# Substitutions in a minibinder against a Stackebrandtia alpha/beta hydrolase

The target was an alpha/beta hydrolase from Stackebrandtia.

Target sequence: MSMRRIVSIPGMNFGPHQPLLFLVRLAAKARNLPCDALTWEDDPASPGGSDELCSGWVNDRVGTRLAELPDEPVLLAGKSLGSYASVIAAERDLPAIWFTPLLGSSIITAALAKASAPMLLIGGTGDSTWDSDVARRLSPHVLEIPDADHGLVVPDRPLADYGATLGRVGTAVEDFLDRLS

Starting minibinder: VSKEMREKMENDDDLWLNLMLKAMGYPVDVDAVAKKHGITRDEFMEMASAAEDWLLDIVNNSDKY

Computed backbone of the complex, before any changes:
């Protein structure tokens, strides 16, 4: 069953126009897939400070958006805080792309471990929320950017180096989407 | 950039891609892109400068993203 739509879930300060989720939207457009992007910038409520509160906050909003969309196969693409949507992905057997997933969360890692649909995990070895061994145990599809931080940026490098990193991310996203088609 | 220009940047994926490419130093046919999107060359360059500032903020402040 081929996916018919992508839903992107941002991080707290990370909108759908920022490069990682934007690359997913471009890859979707090239494949004639609608991409529906959630945003947090205008949301008056903030997520709580606990694993449980963050999970509830994110998944209530993702669940509401999914209920408003056609009942079609969906891929979820989430960044950082947005990786709490792994709970819904696991419950509904949805393929997913997770950028800088919060692997310190027991809720997220339990959801990722339970997932049976394919998932792509993308993270940096300089990101304290990323664990290389955990990620590779969770999925055969892992892109790891050496020394990159939570923004997938290698610190103290020219802007062109960030462009090269985005090229690697875009290739991984396209290859993953093509594997599912 | 004006609110109107920012909204145009955010709601047109082709324009936004070209602005990011220009900001990152890739070759972009500025006159052709500006004509396609109904803006002046100067407006495109102002938008590209804003995109560059935004990318530099991400690169220099990536721990908050």
């Amino acid at each position: 069953m081929s996916m018919r739509r992508i839903v992107s879930i941002p991080g707290m300060n990370f909108g759908p126009h920022q490069p990682l989720l934007f690359l997913v939207r471009l890859a979707a457009k090239a494949r004639n897939l609608p991409c529906d992007a959630l945003t947090w910038e205008d949301d008056p409520a903030s997520p709580g400070g606990s694993d449980e509160l963050c999970s509830g906050w994110v998944n209530d909003r993702v669940g509401t958006r999914l209920a408003e969309l056609p009942d079609e196969p969906v891929l979820l693409a989430g960044k950082s805080l947005g990786s709490y949507a792994s709970v819904i992905a696991a419950e509904r057997d949805l393929p997913a792309i997770w950028f800088t997933p919060l692997l310190g969360s027991s809720i997220i890692t339990a959801a990722l471990a339970k997932a049976s649909a394919p998932m792509l995990l993308i993270g940096g070895t300089g990101d304290s929320t990323w664990d290389s061994d955990v990620a590779r145990r969770l999925s055969p599809h892992v892109l790891e950017i050496p020394d990159a931080d939570h923004g997938l940026v290698v610190p103290d490098r020219p802007l062109a180096d960030y462009g090269a990193t985005l090229g690697r991310v875009g290739t991984a996203v396209e290859d993953f989407l093509d594997r599912l088609s | 950039v004006s609110k109107e220009m920012r909204e145009k940047m955010e709601n047109d994926d082709d324009l936004w891609l070209n602005l990011m490419l220009k900001a990152m130093g890739y070759p972009v046919d500025v006159d052709a892109v500006a004509k396609k999107h109904g803006i002046t060359r100067d407006e495109f360059m102002e938008m590209a400068s804003a995109a560059e500032d935004w990318l530099l903020d991400i690169v220099n402040n990536s721990d908050k993203y």

All structures and outcomes described here were computed, and none was measured experimentally.

## Candidate 1

The binder received L to Y at position 17, in helix 2, and Y to F at position 26, in a loop. Neither original residue had assignable contacts, because the starting design lacked a reliable pose. Predicted binding was essentially unchanged. The candidate also lacked a reliable pose, and the starting design remained the parent sequence.

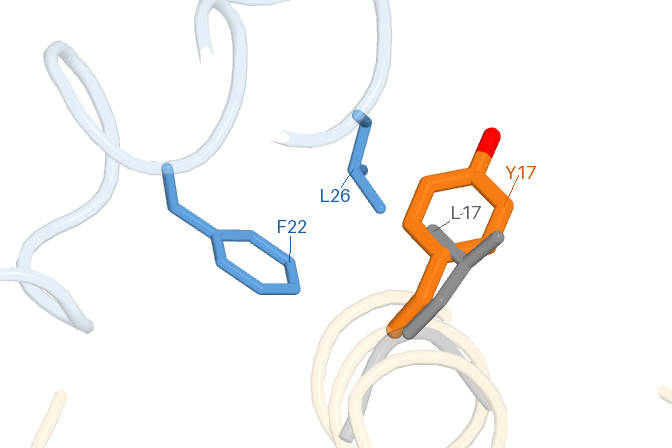
L to Y at position 17 near target F22 and L26, with the old side chain gray, the new one orange and target residues blue. Here and below, any dashes link polar atoms that lie close in one sampled model; the description keeps to bonds found in a majority of the models.

## Candidate 2

The substitutions were K to Q at position 8, in helix 1, and W to Y at position 54, in helix 4, neither with known contacts. Predicted binding was greatly improved, and this became the parent sequence. A defined pose emerged, in which Y54 grazed target H17 and Q18 while Q8 made no consistent contact. The smaller ring may have fitted better, but neither substitution was tested alone.

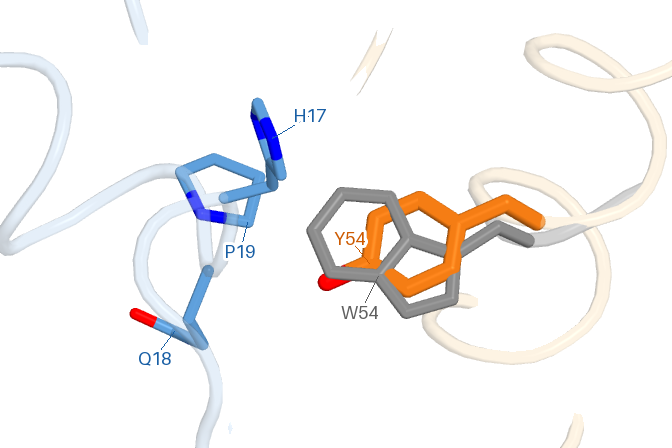
W to Y at position 54, with target H17, Q18 and P19.

## Candidate 3

This candidate combined D to W at position 13, W to T at position 16 and Y to E at position 65. In helix 2, D13 had formed salt bridges with target R25 and K29, and both it and W16 had rested on target F22. W16 also met target H17, while the terminal Y65 made a backbone hydrogen bond to target K79.

Predicted affinity was far lower. No reliable pose remained, plausibly because a complementary charge and a broad aromatic surface were removed together.

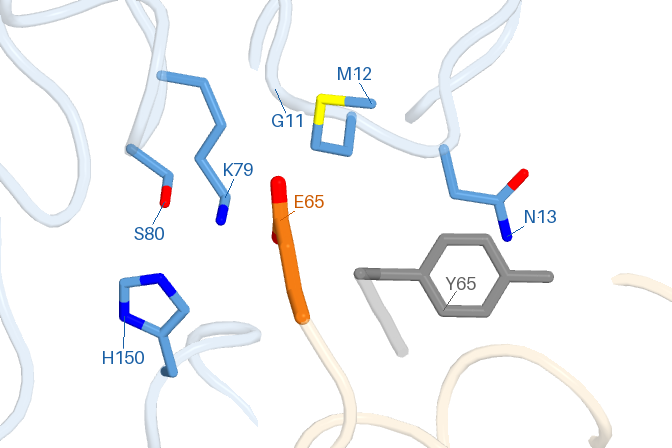
Y to E at position 65, overlaid on the parent pose near target N13, K79 and H150.

## Candidate 4

D to E at position 13 lengthened the acid paired with target R25 and K29, and L to I at position 55 altered a helix 4 residue lying against target L159. The candidate scored below the parent sequence.

E13 kept the salt bridges and added packing on target L26 and K29, while I55 also reached target Y162. Binder M24 replaced I58 against that tyrosine, and binder Y26 engaged target A160. These added contacts did not explain the decline.

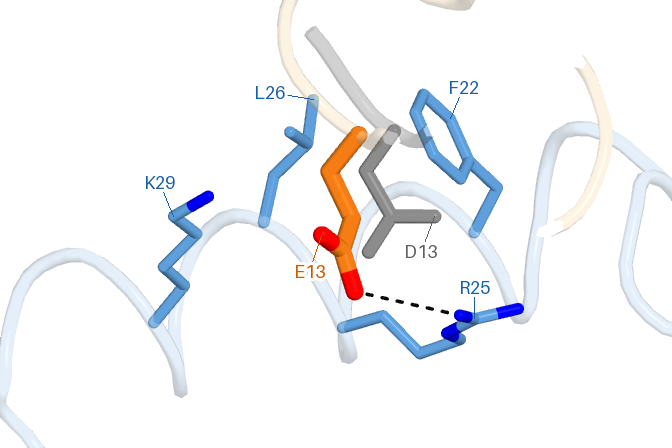
D to E at position 13, with target F22, R25, L26 and K29.

## Candidate 5

The substitutions were W to R at position 16, S to G at position 62 and Y to I at position 65. W16 had covered target H17 and F22. In the binder's tail, S62 had hydrogen-bonded to target D149 and touched V153, and the Y65 backbone had bonded to target K79.

This was a much poorer predicted binder, with no dependable pose. Arginine may have been unwelcome near the target's basic R25 and K29, and glycine removed a hydroxyl while probably loosening the tail.

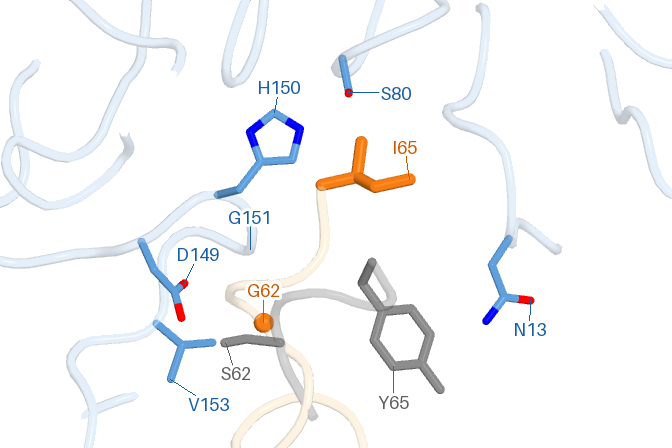
Y to I at position 65 and S to G at position 62, overlaid on the parent pose near target N13, D149 and V153.

## Candidate 6

E to L at position 10 was paired with G in place of Y at position 54. E10, in helix 1, had packed against target H17 and bonded to it through the backbone, while Y54 had brushed target H17 and Q18. Predicted binding was sharply reduced.

L10 preserved the old contacts, but G54 made no lasting ones. Despite small gains elsewhere, binder W16, L17 and V59 lost packing on target H17, F22 and V153, respectively. Glycine may have destabilized helix 4 as well as leaving a gap.

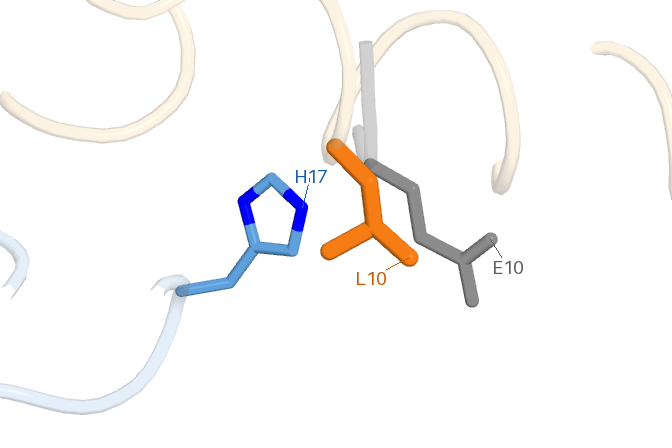
E to L at position 10, with target H17.

## Candidate 7

The binder received E to K at position 10, which had contacted target H17, and L to H at position 17, which had lain against target F22 and L26. Predicted affinity was lower.

K10 kept the backbone bond and formed a salt bridge with target E41, and binder Y65 gained packing on target N13 and F14. The new histidine retained leucine's partners, but its polar ring may have suited that hydrophobic patch less well.

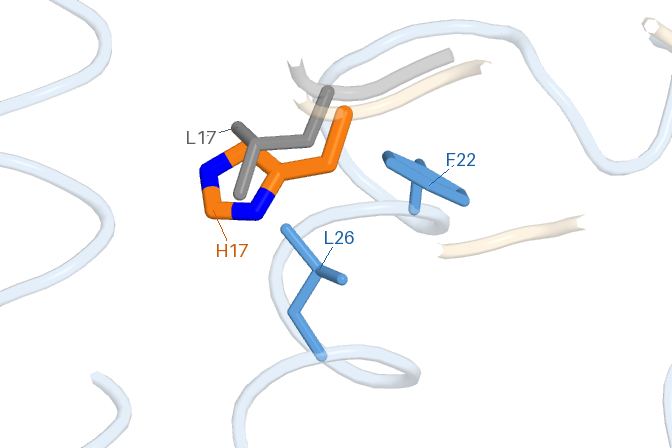
L to H at binder position 17, with target F22 and L26.

## Candidate 8

M to S at position 9, in helix 1, accompanied D to Y at position 13. M9 had only skimmed target H17, whereas D13 had paired with target R25 and K29. The candidate scored far below the parent sequence. Its pose was uncertain, and the missing negative charge seemed the likelier cause, given how little M9 had touched.

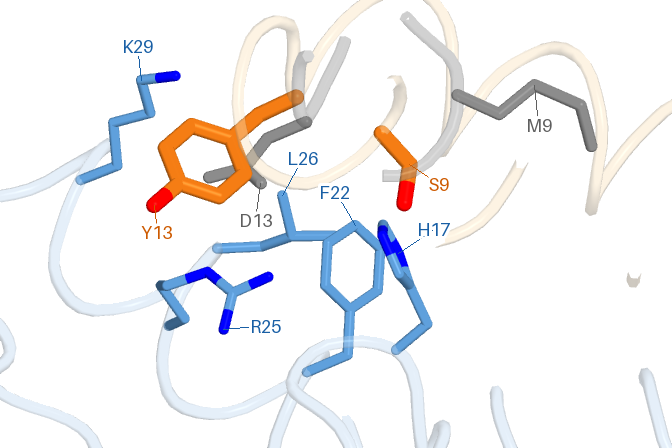
D to Y at position 13 and M to S at position 9, overlaid on the parent pose near target H17, F22, R25 and K29.

## Candidate 9

The substitutions were W to M at position 16, L to I at position 17 and E to V at position 52. W16 and L17 had shared target F22 and also met target H17 and L26, respectively. E52, in helix 4, had lightly touched target L159.

Predicted binding was greatly reduced, and no reliable pose was found. Positions 16 and 17 were still hydrophobic, suggesting that shape mattered too, although the β-branched valine could also have weakened its helix.

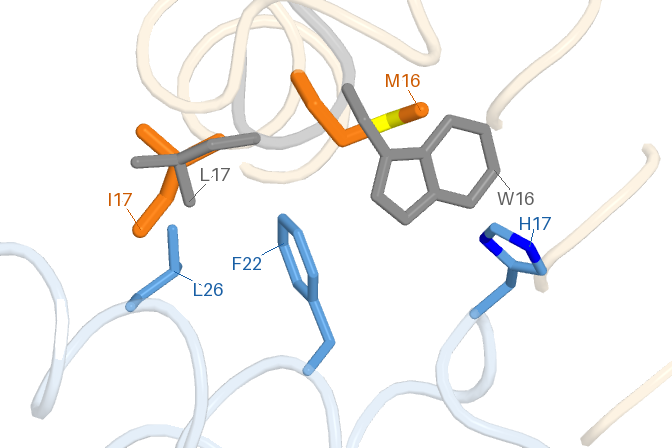
W to M at position 16 and L to I at position 17, with target H17, F22 and L26.

## Candidate 10

K to P at position 3, in helix 1, was combined with L to I at position 21, in helix 2. Neither residue had consistently touched the target. The result was a better predicted binder and became the parent sequence.

The new residues also stayed off the target. However, binder M24 replaced I58 against target Y162, and binder Y26 packed on target A160 and hydrogen-bonded to its backbone. An indirect adjustment of the fold was plausible, but the same contacts had appeared in candidate 4 without an overall benefit.

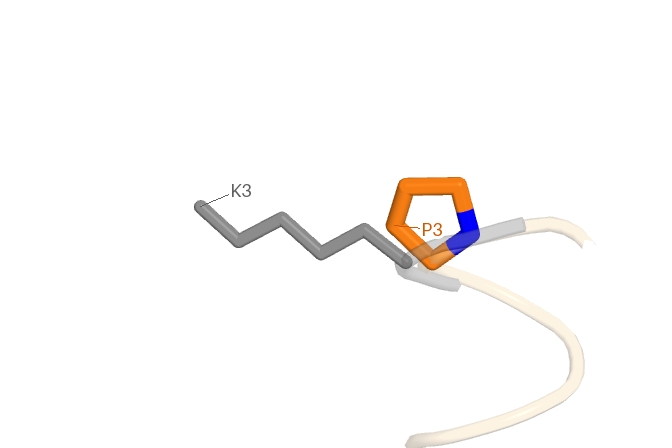
K to P at position 3, with no target residue near enough to draw.

## Candidate 11

This candidate carried E to T at position 10 and Y to M at position 26. The E10 backbone had bonded to target H17, while Y26 had bonded to the backbone of target A160 and rested on A160 and G163. Predicted affinity was much lower.

T10 kept its bond and binder W16 gained one to the backbone of target H17, but M26 had no stable contact and binder M24 lost target Y162. Methionine lacked the flat ring and hydroxyl that probably suited this surface of small residues.

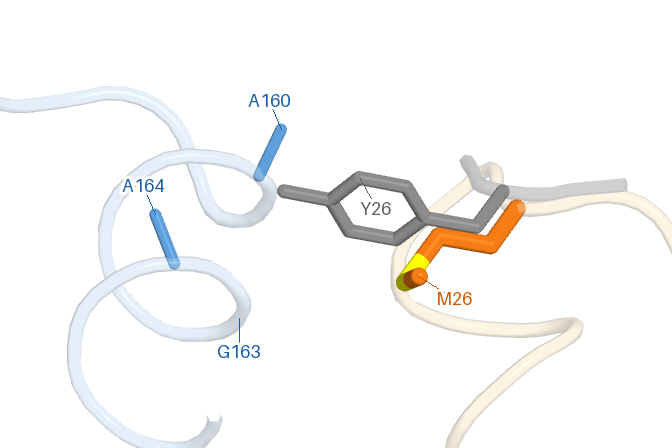
Y to M at position 26, with target A160, G163 and A164.

## Candidate 12

The substitutions were E to D at position 10, A to V at position 48 and E to K at position 52. E10 had made a backbone bond to target H17. In helix 4, A48 had no regular partner and E52 had grazed target L159. Predicted binding was improved, and all were carried into the new parent sequence.

D10 only brushed target H17, V48 stayed clear of the target, and K52 still grazed L159. Binder Y65 gained packing on target N13, but the contacts offered no clear explanation for the improvement.

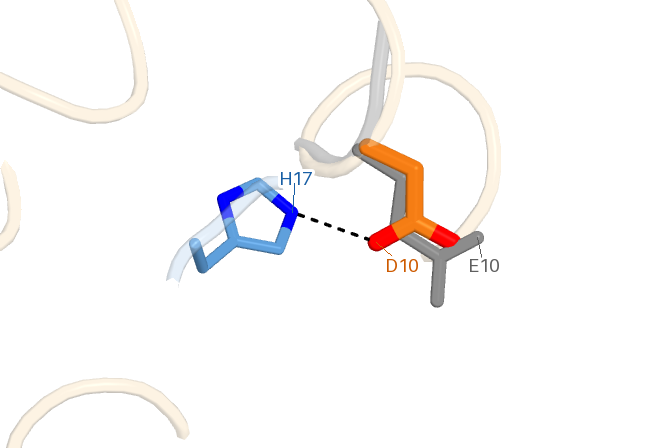
E to D at position 10, with target H17.

## Candidate 13

D to E at position 13 was joined by L to F at position 17. D13 had paired with target R25 and K29, and L17 had packed against target F22 and L26. The candidate scored below the parent sequence.

Both positions kept their partners, with added packing of E13 on target R25 and of binder D10 on target H17. The contacts did not explain the result, though the larger side chains may have crowded the region around target F22.

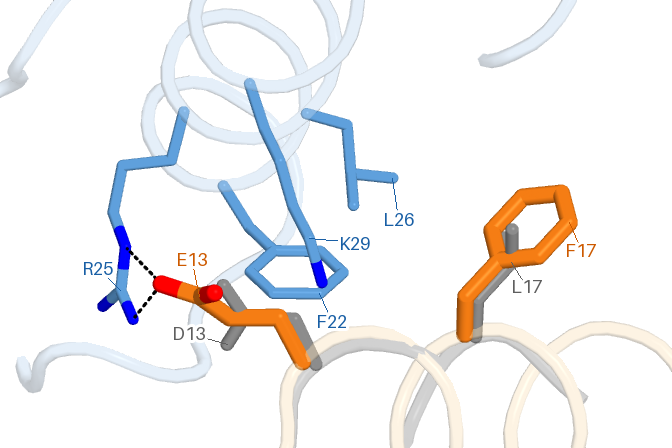
D to E at position 13 and L to F at position 17, with target F22, R25, L26 and K29.

## Candidate 14

The binder received Y to E at position 26 and Y to F at position 54. Y26 had packed on target A160 and Y54 on target H17, and they had hydrogen-bonded to the backbones of target A160 and Q18, respectively. Predicted affinity was far lower.

E26 made no persistent contact, and F54 merely rested on target Q18. Binder L17, M24 and V59 lost packing, although I58 regained target Y162. Removing both tyrosine hydroxyls probably loosened two separate anchor points.

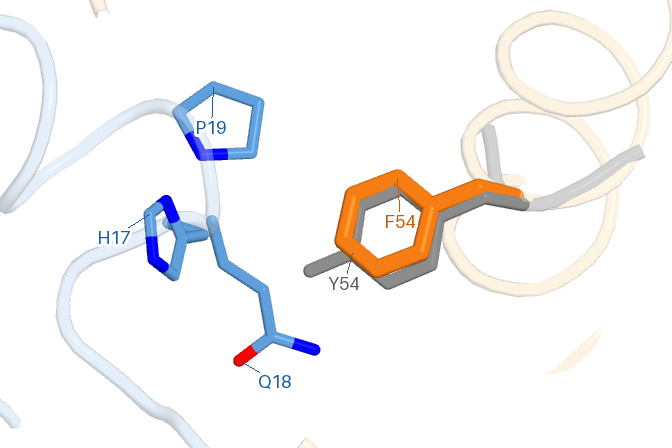
Y to F at position 54, with target H17, Q18 and P19.

## Candidate 15

The substitutions were M to A at position 24, L to F at position 55 and L to V at position 56. All the original residues had touched target L159, and M24, in helix 2, also reached target Y162, G163 and L166. This was a far poorer predicted binder. No reliable pose remained, perhaps because alanine and valine left gaps in the hydrophobic cluster while phenylalanine crowded it.

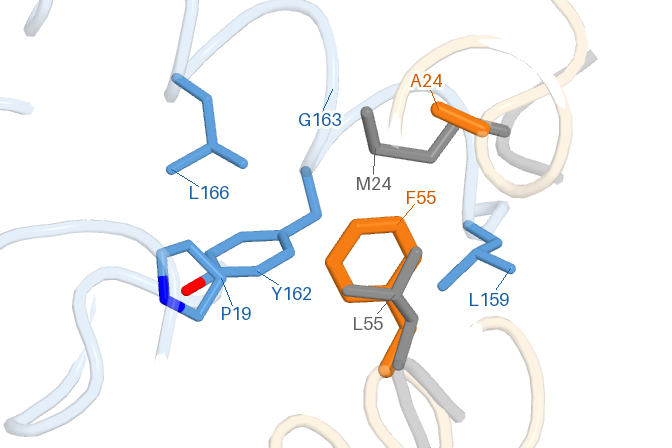
M to A at position 24 and L to F at position 55, with target P19, L159, Y162, G163 and L166.

## Candidate 16

Helix 4 received Y to F at position 54, L to F at position 56 and I to S at position 58. Y54 had engaged target H17 and Q18, L56 had met target L159, and I58 had rested on target P19. Predicted binding was strongly reduced.

F54 packed on target H17 and Q18 without the hydrogen bond, F56 lost steady contact, and binder V59, S62 and Y65 lost packing. New hydrogen bonds, from S58 to target Q18 and from the Y65 backbone to target M12, apparently could not compensate.

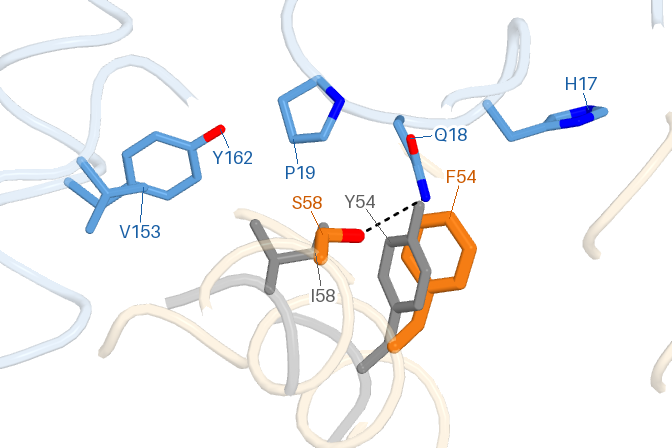
Y to F at position 54 and I to S at position 58, with target H17, Q18, P19, V153 and Y162.

## Candidate 17

This candidate combined M to R at position 9, D to Q at position 13 and L to F at position 55. M9 had made a backbone bond to target H17, D13 had paired with target R25 and K29, and L55 had touched target L159. It scored far below the parent sequence and had no dependable pose. Neutral glutamine could not form salt bridges, although the other substitutions may also have contributed.

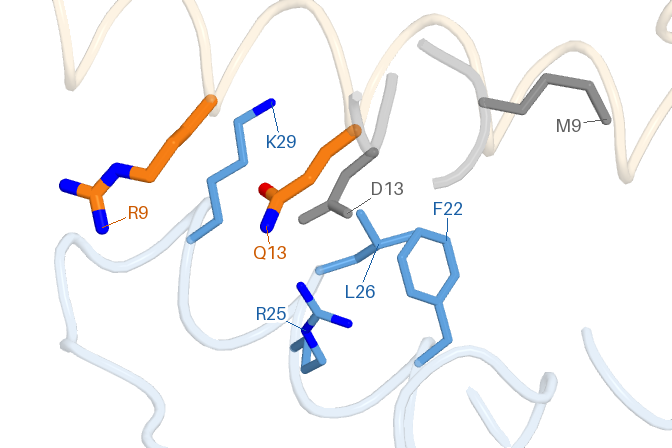
D to Q at position 13 and M to R at position 9, with target F22, R25, L26 and K29.

## What the predictions favored

Candidate 12 was the best design, with a confidently modelled interface and much higher predicted affinity than the start. It retained the substitutions of candidates 2, 10 and 12.

Final sequence: VSPEMREQMDNDDDLWLNLMIKAMGYPVDVDAVAKKHGITRDEFMEMVSAAKDYLLDIVNNSDKY

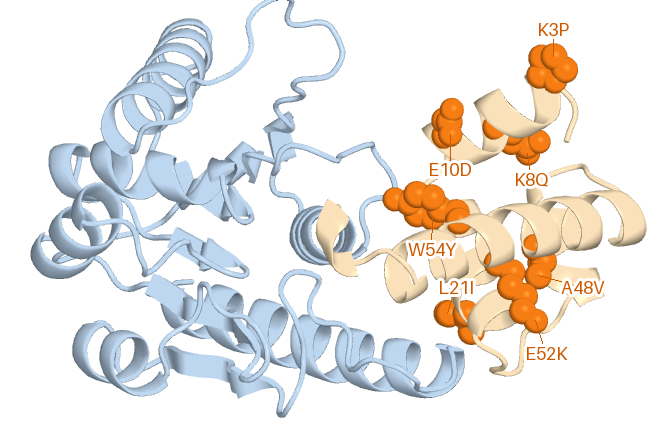
The final complex, with the target pale blue, the binder pale orange and side chains that differ from the start as orange spheres.

Because substitutions always came in groups, preferences at single positions remained inferences. On binder helix 2, the predictions favored a short acid at position 13 facing target R25 and K29, with W16, L17 and M20 supplying hydrophobic surface around target F22. A second hydrophobic cluster placed binder M24, L55, L56 and V59 around target L159, with I58 nearby on target P19.

Tyrosines were favored at binder positions 26 and 54, where they combined packing with hydrogen bonds to the backbones of target A160 and Q18. At the edges, binder M9, S62 and Y65 bonded to target H17, D149 and K79, respectively.

The predictions argued against neutralizing or lengthening binder D13, replacing W16 or either anchoring tyrosine, and reshaping the hydrophobic clusters or making them polar. The improvements came from substitutions at the rim of the interface or away from it, leaving those central hydrophobic and charged residues intact.